Interviewer: Our binder, a nanobody, covers a mostly helical surface of a bacterial 3-hydroxyacyl-CoA dehydrogenase.

The target sequence is: MVHDSPGFASSRLGLVIALEAIRMVEEGVASPESIDDAMVLGYKFPIGPLALTDVVGLDVRLGIAEYLESKLGDRFTPPPLMRAMVARNELGRKTGRGFYRYGE

The starting binder is: QVQLVESGGALVQPGGSLRLSCAASGFTFDSLSTSWYRQAPGKEREWVAAIVFTNGPTSYEDSVKGRFTISRDDARNTVYLQMNSLKPEDTAVYYCARLVDEGGLVYQYWGQGTQVTVSS

Folding the sequences together gives this model.
């Protein structure tokens, strides 16, 4: 039973994918659209990791990442871009802006 | 069955205060956050404030910063919105919405709303 581990398997794995996707955006490897399209088209994700982060909220995922970093170590260190976006109140769909713009 | 019930909406004078409550029941999945939204007549619903359950960070729409405070009481499974220095432009139906993780999918549940009216 995995109840004693920080983060359940599905949300922990989803977070790992999201943090790496954010790092790729920060590093200029690919645009959010390209990363999300690759995951949807190549791996049949129902929604790409950056679009999902905008649905969940960058503030929510930052909180989970900080918690998992404190329990499991540096592989969960929030990317600087993630912290910067939260500081700018770019939290995703709920604020109208995250990795994407909503309600143009 | 999951349920969110807002309460505490009232008619108040400008400069007054109200505390809204969002009581949750029936949630069996991990809750990620609760947000308050508001909708004035003829306008789109707008986000007001959020509290993240994992570490407790709060965030606010710019027009309410310094006046509104979101908080939670885990023992009562209730989230609050303390609204101070109310202005006529704060008049709206206020809704709470809870974001949950259900088996790796994210869902948002809504309450019925509570009316806040700020007028002389």

How do they meet?

Designer: Numbering each chain sequentially, the binder's CDR2 loop lies along the target helix from Asp59 to Tyr67, CDR3 covers target Val55 and Val56, and framework Trp47 rests on target Leu91, Lys94 and Thr95. These structures are computed, and every binding effect is a prediction rather than a measurement.

Interviewer: Binder Ser59 grazes target Asp59, Asn89 and Leu91. How does swapping serine 59 to glycine stack up against the start, our incumbent?

Designer: Far behind in predicted binding, with no reliable pose. Glycine may loosen the backbone beside binder Tyr60, whose main chain hydrogen-bonds to target Asn89.

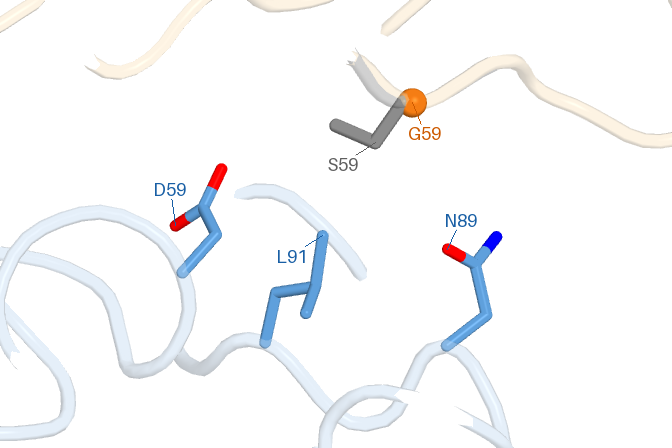
Serine 59 (gray) to glycine (orange), overlaid on the earlier pose, with target Asp59, Asn89 and Leu91 in blue. Dashes in these pictures mark polar contacts in a single prediction; a bond that most other predictions lack is treated as absent in the text.

Interviewer: Binder Ser33 brushes target Val60, while binder Val52 sits against target Asp59 and Val60. Weaker or stronger: serine 33 to aspartate with valine 52 to asparagine?

Designer: Much weaker, the prediction says, and the binder's placement is uncertain. Extra polarity around a hydrophobic valine could be responsible, though neither swap is isolated.

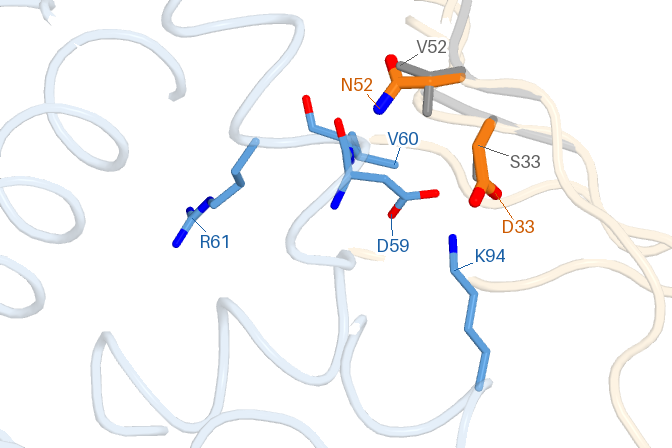
Serine 33 to aspartate and valine 52 to asparagine, overlaid on the earlier pose near target Asp59 and Val60.

Interviewer: Binder Thr54 contacts target Gly63, Ile64 and Tyr67. What consequence does threonine 54 to isoleucine have?

Designer: Predicted binding strengthens, making this the incumbent. Isoleucine meets the same residues and probably suits their nonpolar surface better, although binder Asn55 loses its hydrogen bond to the target's Gly63 backbone.

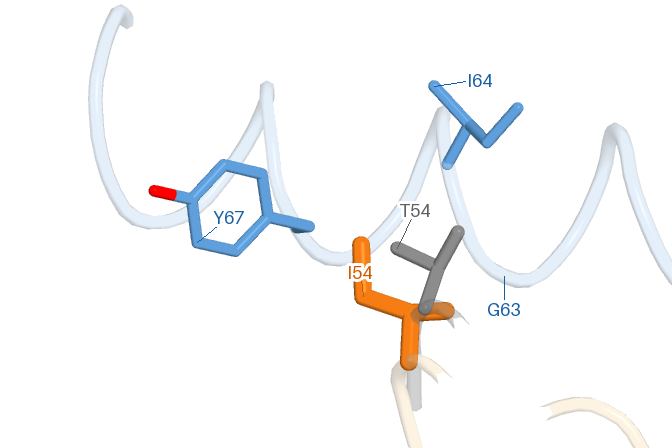
Threonine 54 to isoleucine, with target Gly63, Ile64 and Tyr67.

Interviewer: Give me a call on valine 52 to leucine, against target Asp59 and Val60: keep, cut, or indifferent?

Designer: Cut; modelled binding worsens sharply. No convincing pose emerges. Taken with the asparagine design, this suggests a space fitted to a small hydrophobic side chain.

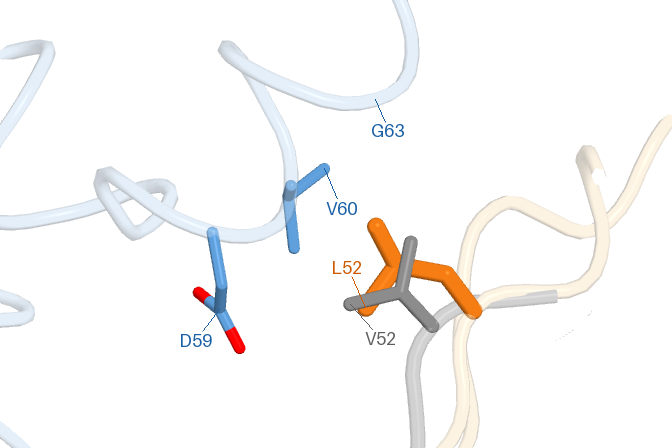
Valine 52 to leucine, with target Asp59, Val60 and Gly63.

Interviewer: The incumbent's Val106 skims target Ser5, Phe8 and Val56, and its Gln108 skims target Met1 and Val2. How does valine 106 to isoleucine with glutamine 108 to aspartate compare?

Designer: Ahead in predicted binding, so both carry forward. The pose shifts: binder Ile106 settles on target Val55 and Val56, binder Asp108 has no lasting contact, and binder Asn55 regains its hydrogen bond. Fuller hydrophobic packing is plausible, but the credit belongs to the pair.

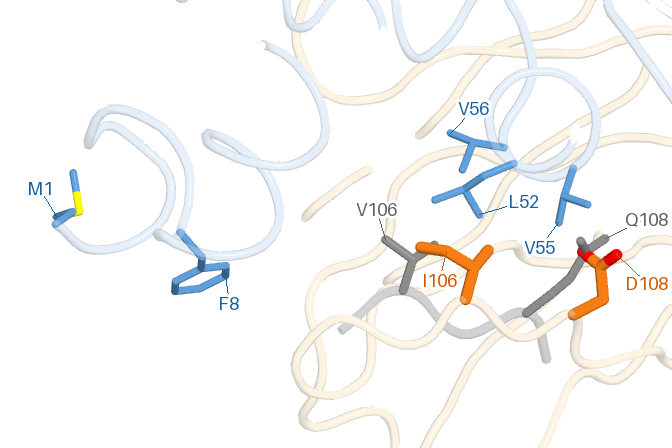
Valine 106 to isoleucine and glutamine 108 to aspartate, with target Met1, Phe8, Val55 and Val56.

Interviewer: Binder Asn55 has that bond to target Gly63, and binder Leu99 leans on target Val56. Weaker or stronger: asparagine 55 to leucine with leucine 99 to arginine?

Designer: Far weaker by prediction, without a dependable pose. Removing a hydrogen-bonding side chain could hurt, as could placing a charge against valine.

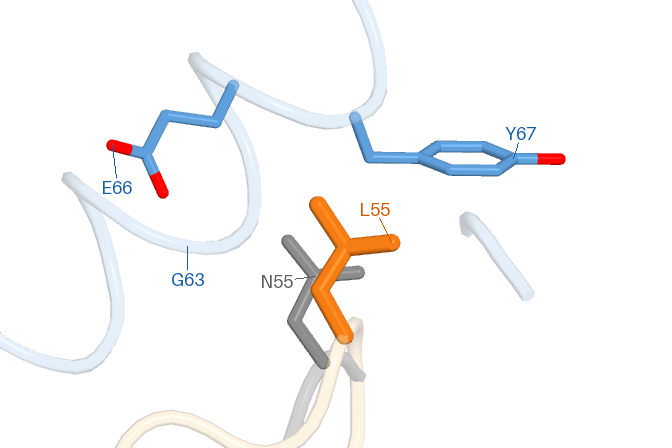
Asparagine 55 to leucine, with target Gly63, Glu66 and Tyr67.

Interviewer: Binder Ser59 still grazes target Asp59, Asn89 and Leu91, and CDR3's Asp101 hydrogen-bonds to target Ser11. What follows from serine 59 to proline with aspartate 101 to threonine?

Designer: Expected binding becomes much weaker, and the pose is unresolved. Proline may distort the backbone, and threonine may not sustain the bond.

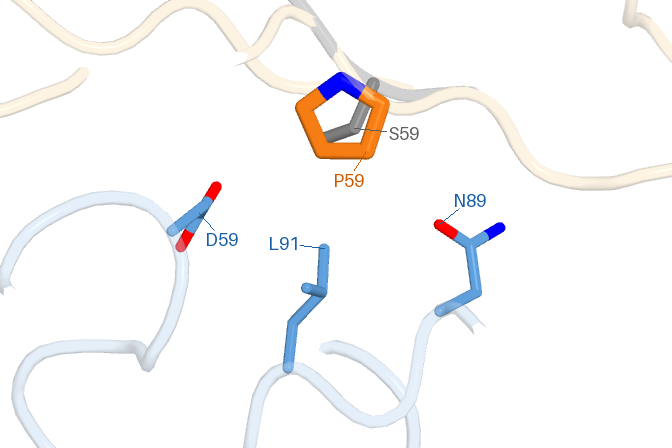
Serine 59 to proline, overlaid on the earlier pose near target Asp59, Asn89 and Leu91.

Interviewer: Binder Asp108 has no regular target partner. Keep, cut, or indifferent on aspartate 108 to glutamate?

Designer: Indifferent; predicted binding is about flat, so aspartate stays. Glutamate finds no partner either, which probably explains why length matters little.

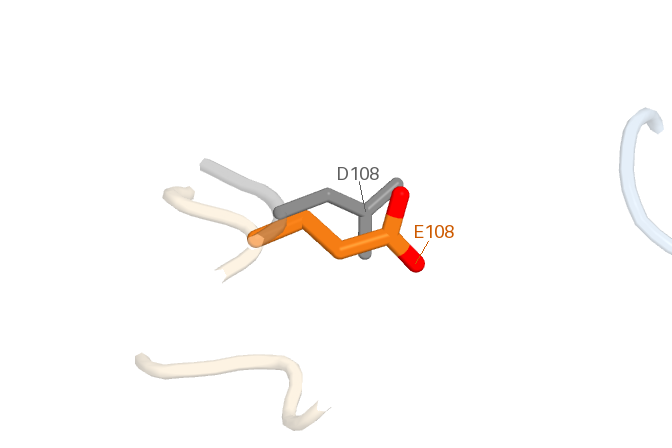
Aspartate 108 to glutamate, with no target residue close enough to draw.

Interviewer: Binder Ile54 covers target Gly63, Ile64 and Tyr67. Where does returning isoleucine 54 to threonine stand against the incumbent?

Designer: Behind it, as modelled. The pose shifts, threonine misses target Ile64, and binder Ile106 loses target Val55. That supports a hydrophobic preference at position 54.

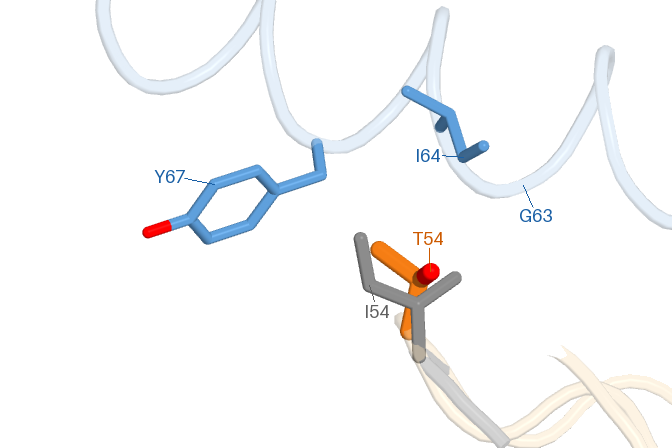
Isoleucine 54 to threonine, with target Gly63, Ile64 and Tyr67.

Interviewer: Weaker or stronger: aspartate 101 to glutamine alone, at the hydrogen bond to target Ser11?

Designer: Predicted to be much weaker, with no trustworthy pose. Glutamine can hydrogen-bond too, so aspartate's charge or shorter reach seems important.

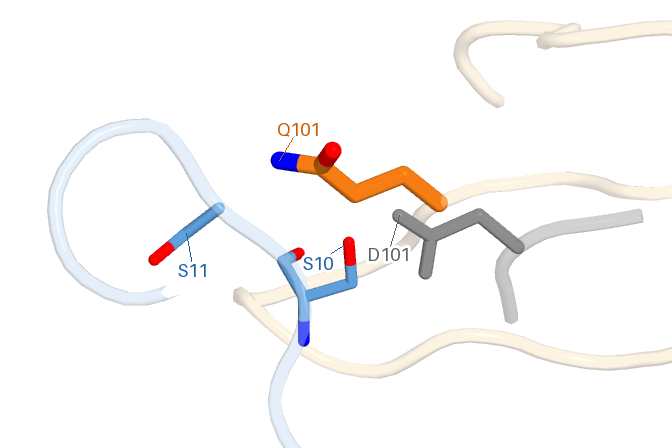
Aspartate 101 to glutamine, with target Ser10 and Ser11.

Interviewer: In CDR1, Leu32 rests on target Val60. What does leucine 32 to phenylalanine do?

Designer: Computed binding becomes weaker. Yet the ring reaches target Phe8, Ser11, Val60 and Ile64, and binder Asp101 gains a hydrogen bond to target Ser10. The contacts don't explain the loss.

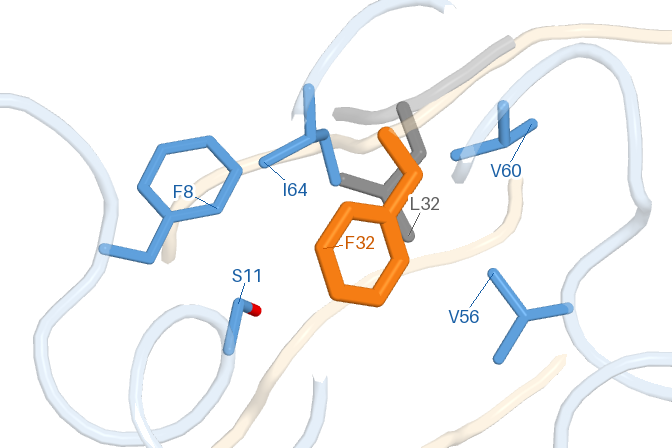
Leucine 32 to phenylalanine, with target Phe8, Ser11, Val60 and Ile64.

Interviewer: Binder Asp30 lies against target Phe8, and binder Leu32 against target Val60. Your call on aspartate 30 to tyrosine with leucine 32 to methionine?

Designer: Cut; predicted binding falls steeply, with no clear placement. Tyrosine may be too bulky, or methionine may fit less snugly than leucine; this design cannot separate them.

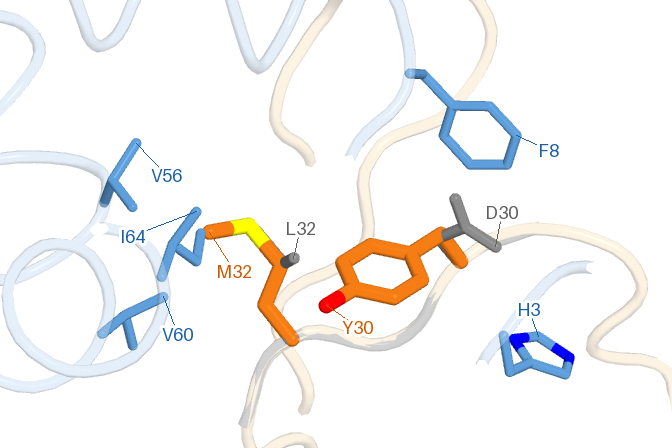
Aspartate 30 to tyrosine and leucine 32 to methionine, overlaid on the earlier pose near target Phe8, Val60 and Ile64.

Interviewer: CDR2's Pro57 makes no consistent target contact. How does proline 57 to phenylalanine stack up?

Designer: Far ahead in predicted binding, and it becomes the incumbent. The ring lies against target Asp59 and Val86, probably covering unused surface. That apparently outweighs losing binder Asn55's bond to target Gly63 and binder Ile106's contact with target Val55.

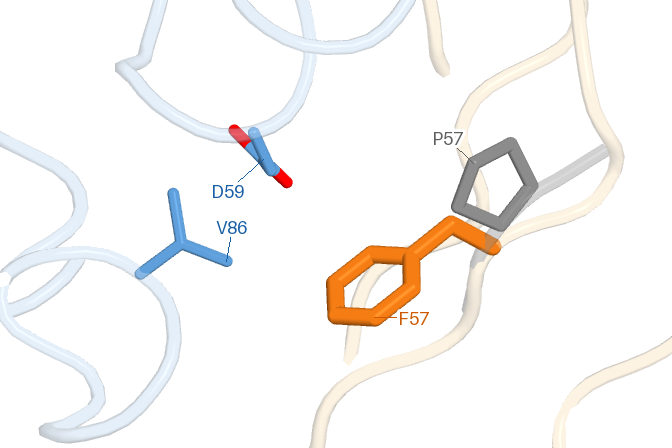
Proline 57 to phenylalanine, with target Asp59 and Val86.

Interviewer: Binder Ser35 just reaches target Lys94. Weaker or stronger with serine 35 to methionine?

Designer: Much weaker, as computed. Methionine only brushes target Val60 and the pose moves, separating binder Tyr37, Trp47 and Ile54 from target Lys94, Asn89 and Ile64, respectively. The longer side chain may wedge the surfaces apart.

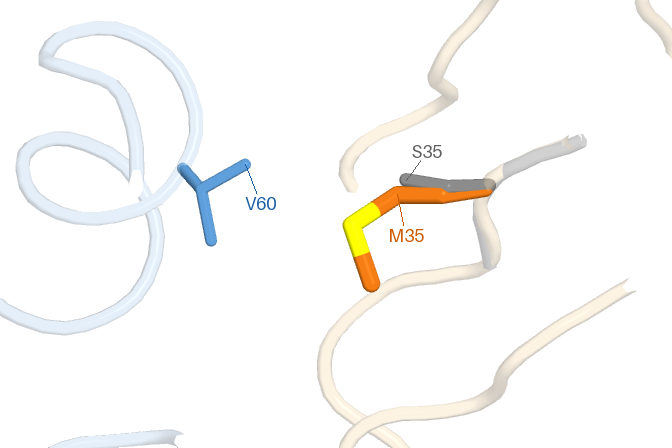
Serine 35 to methionine near target Val60, with the old binder overlaid on the new pose.

Interviewer: Binder Asp101 still bonds to target Ser11. What is the consequence of aspartate 101 to leucine?

Designer: Predicted binding weakens greatly. Leucine holds no stable target contact. It resembles aspartate in shape, so the missing carboxylate is the likely cause, consistent with the glutamine and threonine designs.

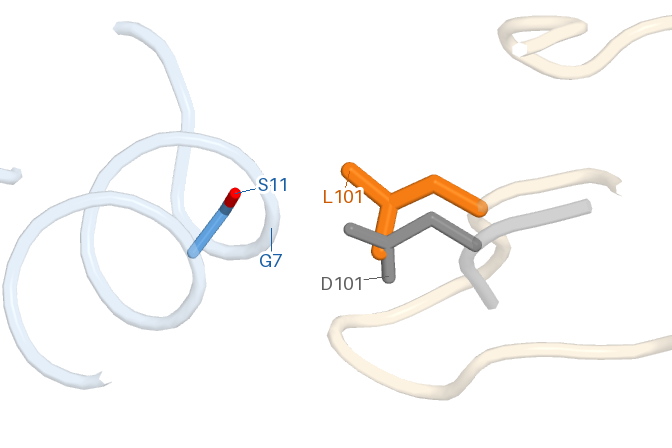
Aspartate 101 to leucine, with target Gly7 and Ser11.

Interviewer: Binder Ile106 presses on target Val56. Keep, cut, or indifferent on isoleucine 106 to leucine?

Designer: Cut; expected binding is far worse. Leucine still meets target Val56, so the contacts offer no explanation, though side-chain branching might matter.

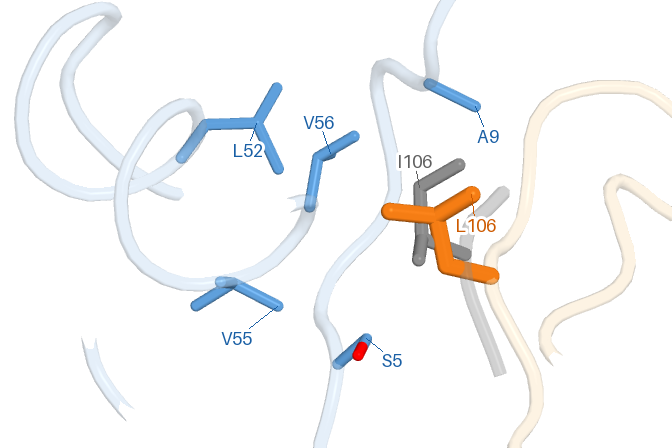
Isoleucine 106 to leucine, with target Leu52, Val55 and Val56.

Interviewer: Binder Gly103 has no settled target contact. How does glycine 103 to tyrosine compare with the incumbent?

Designer: Roughly level in the prediction, so glycine stays. Tyrosine merely skims target Pro6, presumably burying too little to help.

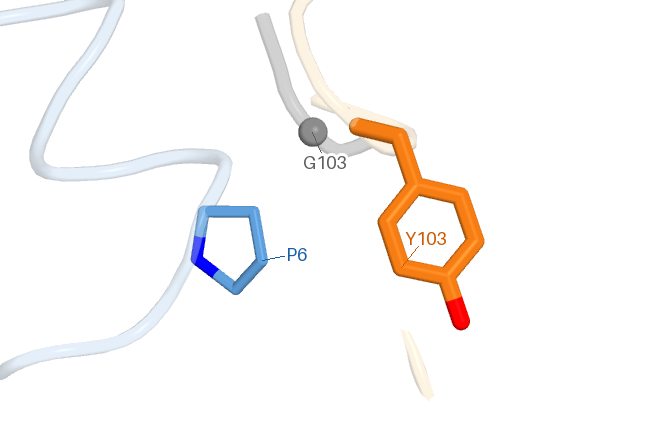
Glycine 103 to tyrosine, with target Pro6.

Interviewer: Binder Leu32 remains on target Val60. Weaker or stronger: leucine 32 to phenylalanine, now alongside binder Phe57?

Designer: Far weaker in predicted binding, this time without a credible pose. The ring loses in both backgrounds, suggesting that leucine's size or shape fits better.

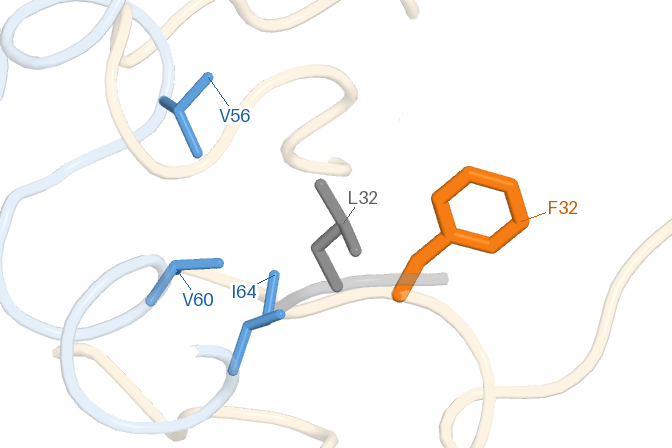
Leucine 32 to phenylalanine, overlaid on the earlier pose near target Val56, Val60 and Ile64.

Interviewer: Which design ranks best overall?

Designer: The one combining threonine 54 to isoleucine, proline 57 to phenylalanine, valine 106 to isoleucine and glutamine 108 to aspartate. Its interface is confidently modelled, and its predicted binding is far better than the start's.

Its sequence is: QVQLVESGGALVQPGGSLRLSCAASGFTFDSLSTSWYRQAPGKEREWVAAIVFINGFTSYEDSVKGRFTISRDDARNTVYLQMNSLKPEDTAVYYCARLVDEGGLIYDYWGQGTQVTVSS

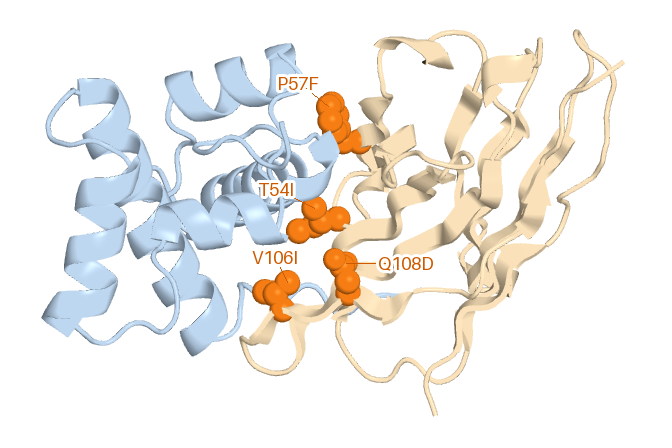
The whole final complex, target pale blue and binder pale orange, with side chains that differ from the start as orange spheres.

Interviewer: What does this target want from a binder?

Designer: The predictions favor well-fitted hydrophobic side chains along its helices. That means binder Ile54 over target Gly63, Ile64 and Tyr67, and an aromatic binder Phe57 against target Asp59 and Val86. It also means binder Leu32 and Val52 on target Val60, and binder Leu99 and Ile106 on target Val56.

Around that core, they favor a short carboxylate at binder position 101 for target Ser11. The best design also uses its framework: Tyr37 and Trp47 meet target Lys94, and the Tyr60 backbone bonds to target Asn89. Binder positions 103 and 108 tolerate tyrosine and glutamate, respectively, without gain.

On the binder, the predictions argue against extra bulk at 32, 35 and 52, glycine at 59, and uncharged replacements at 101. Even leucine for isoleucine at 106 is costly, so shape appears to matter alongside hydrophobicity.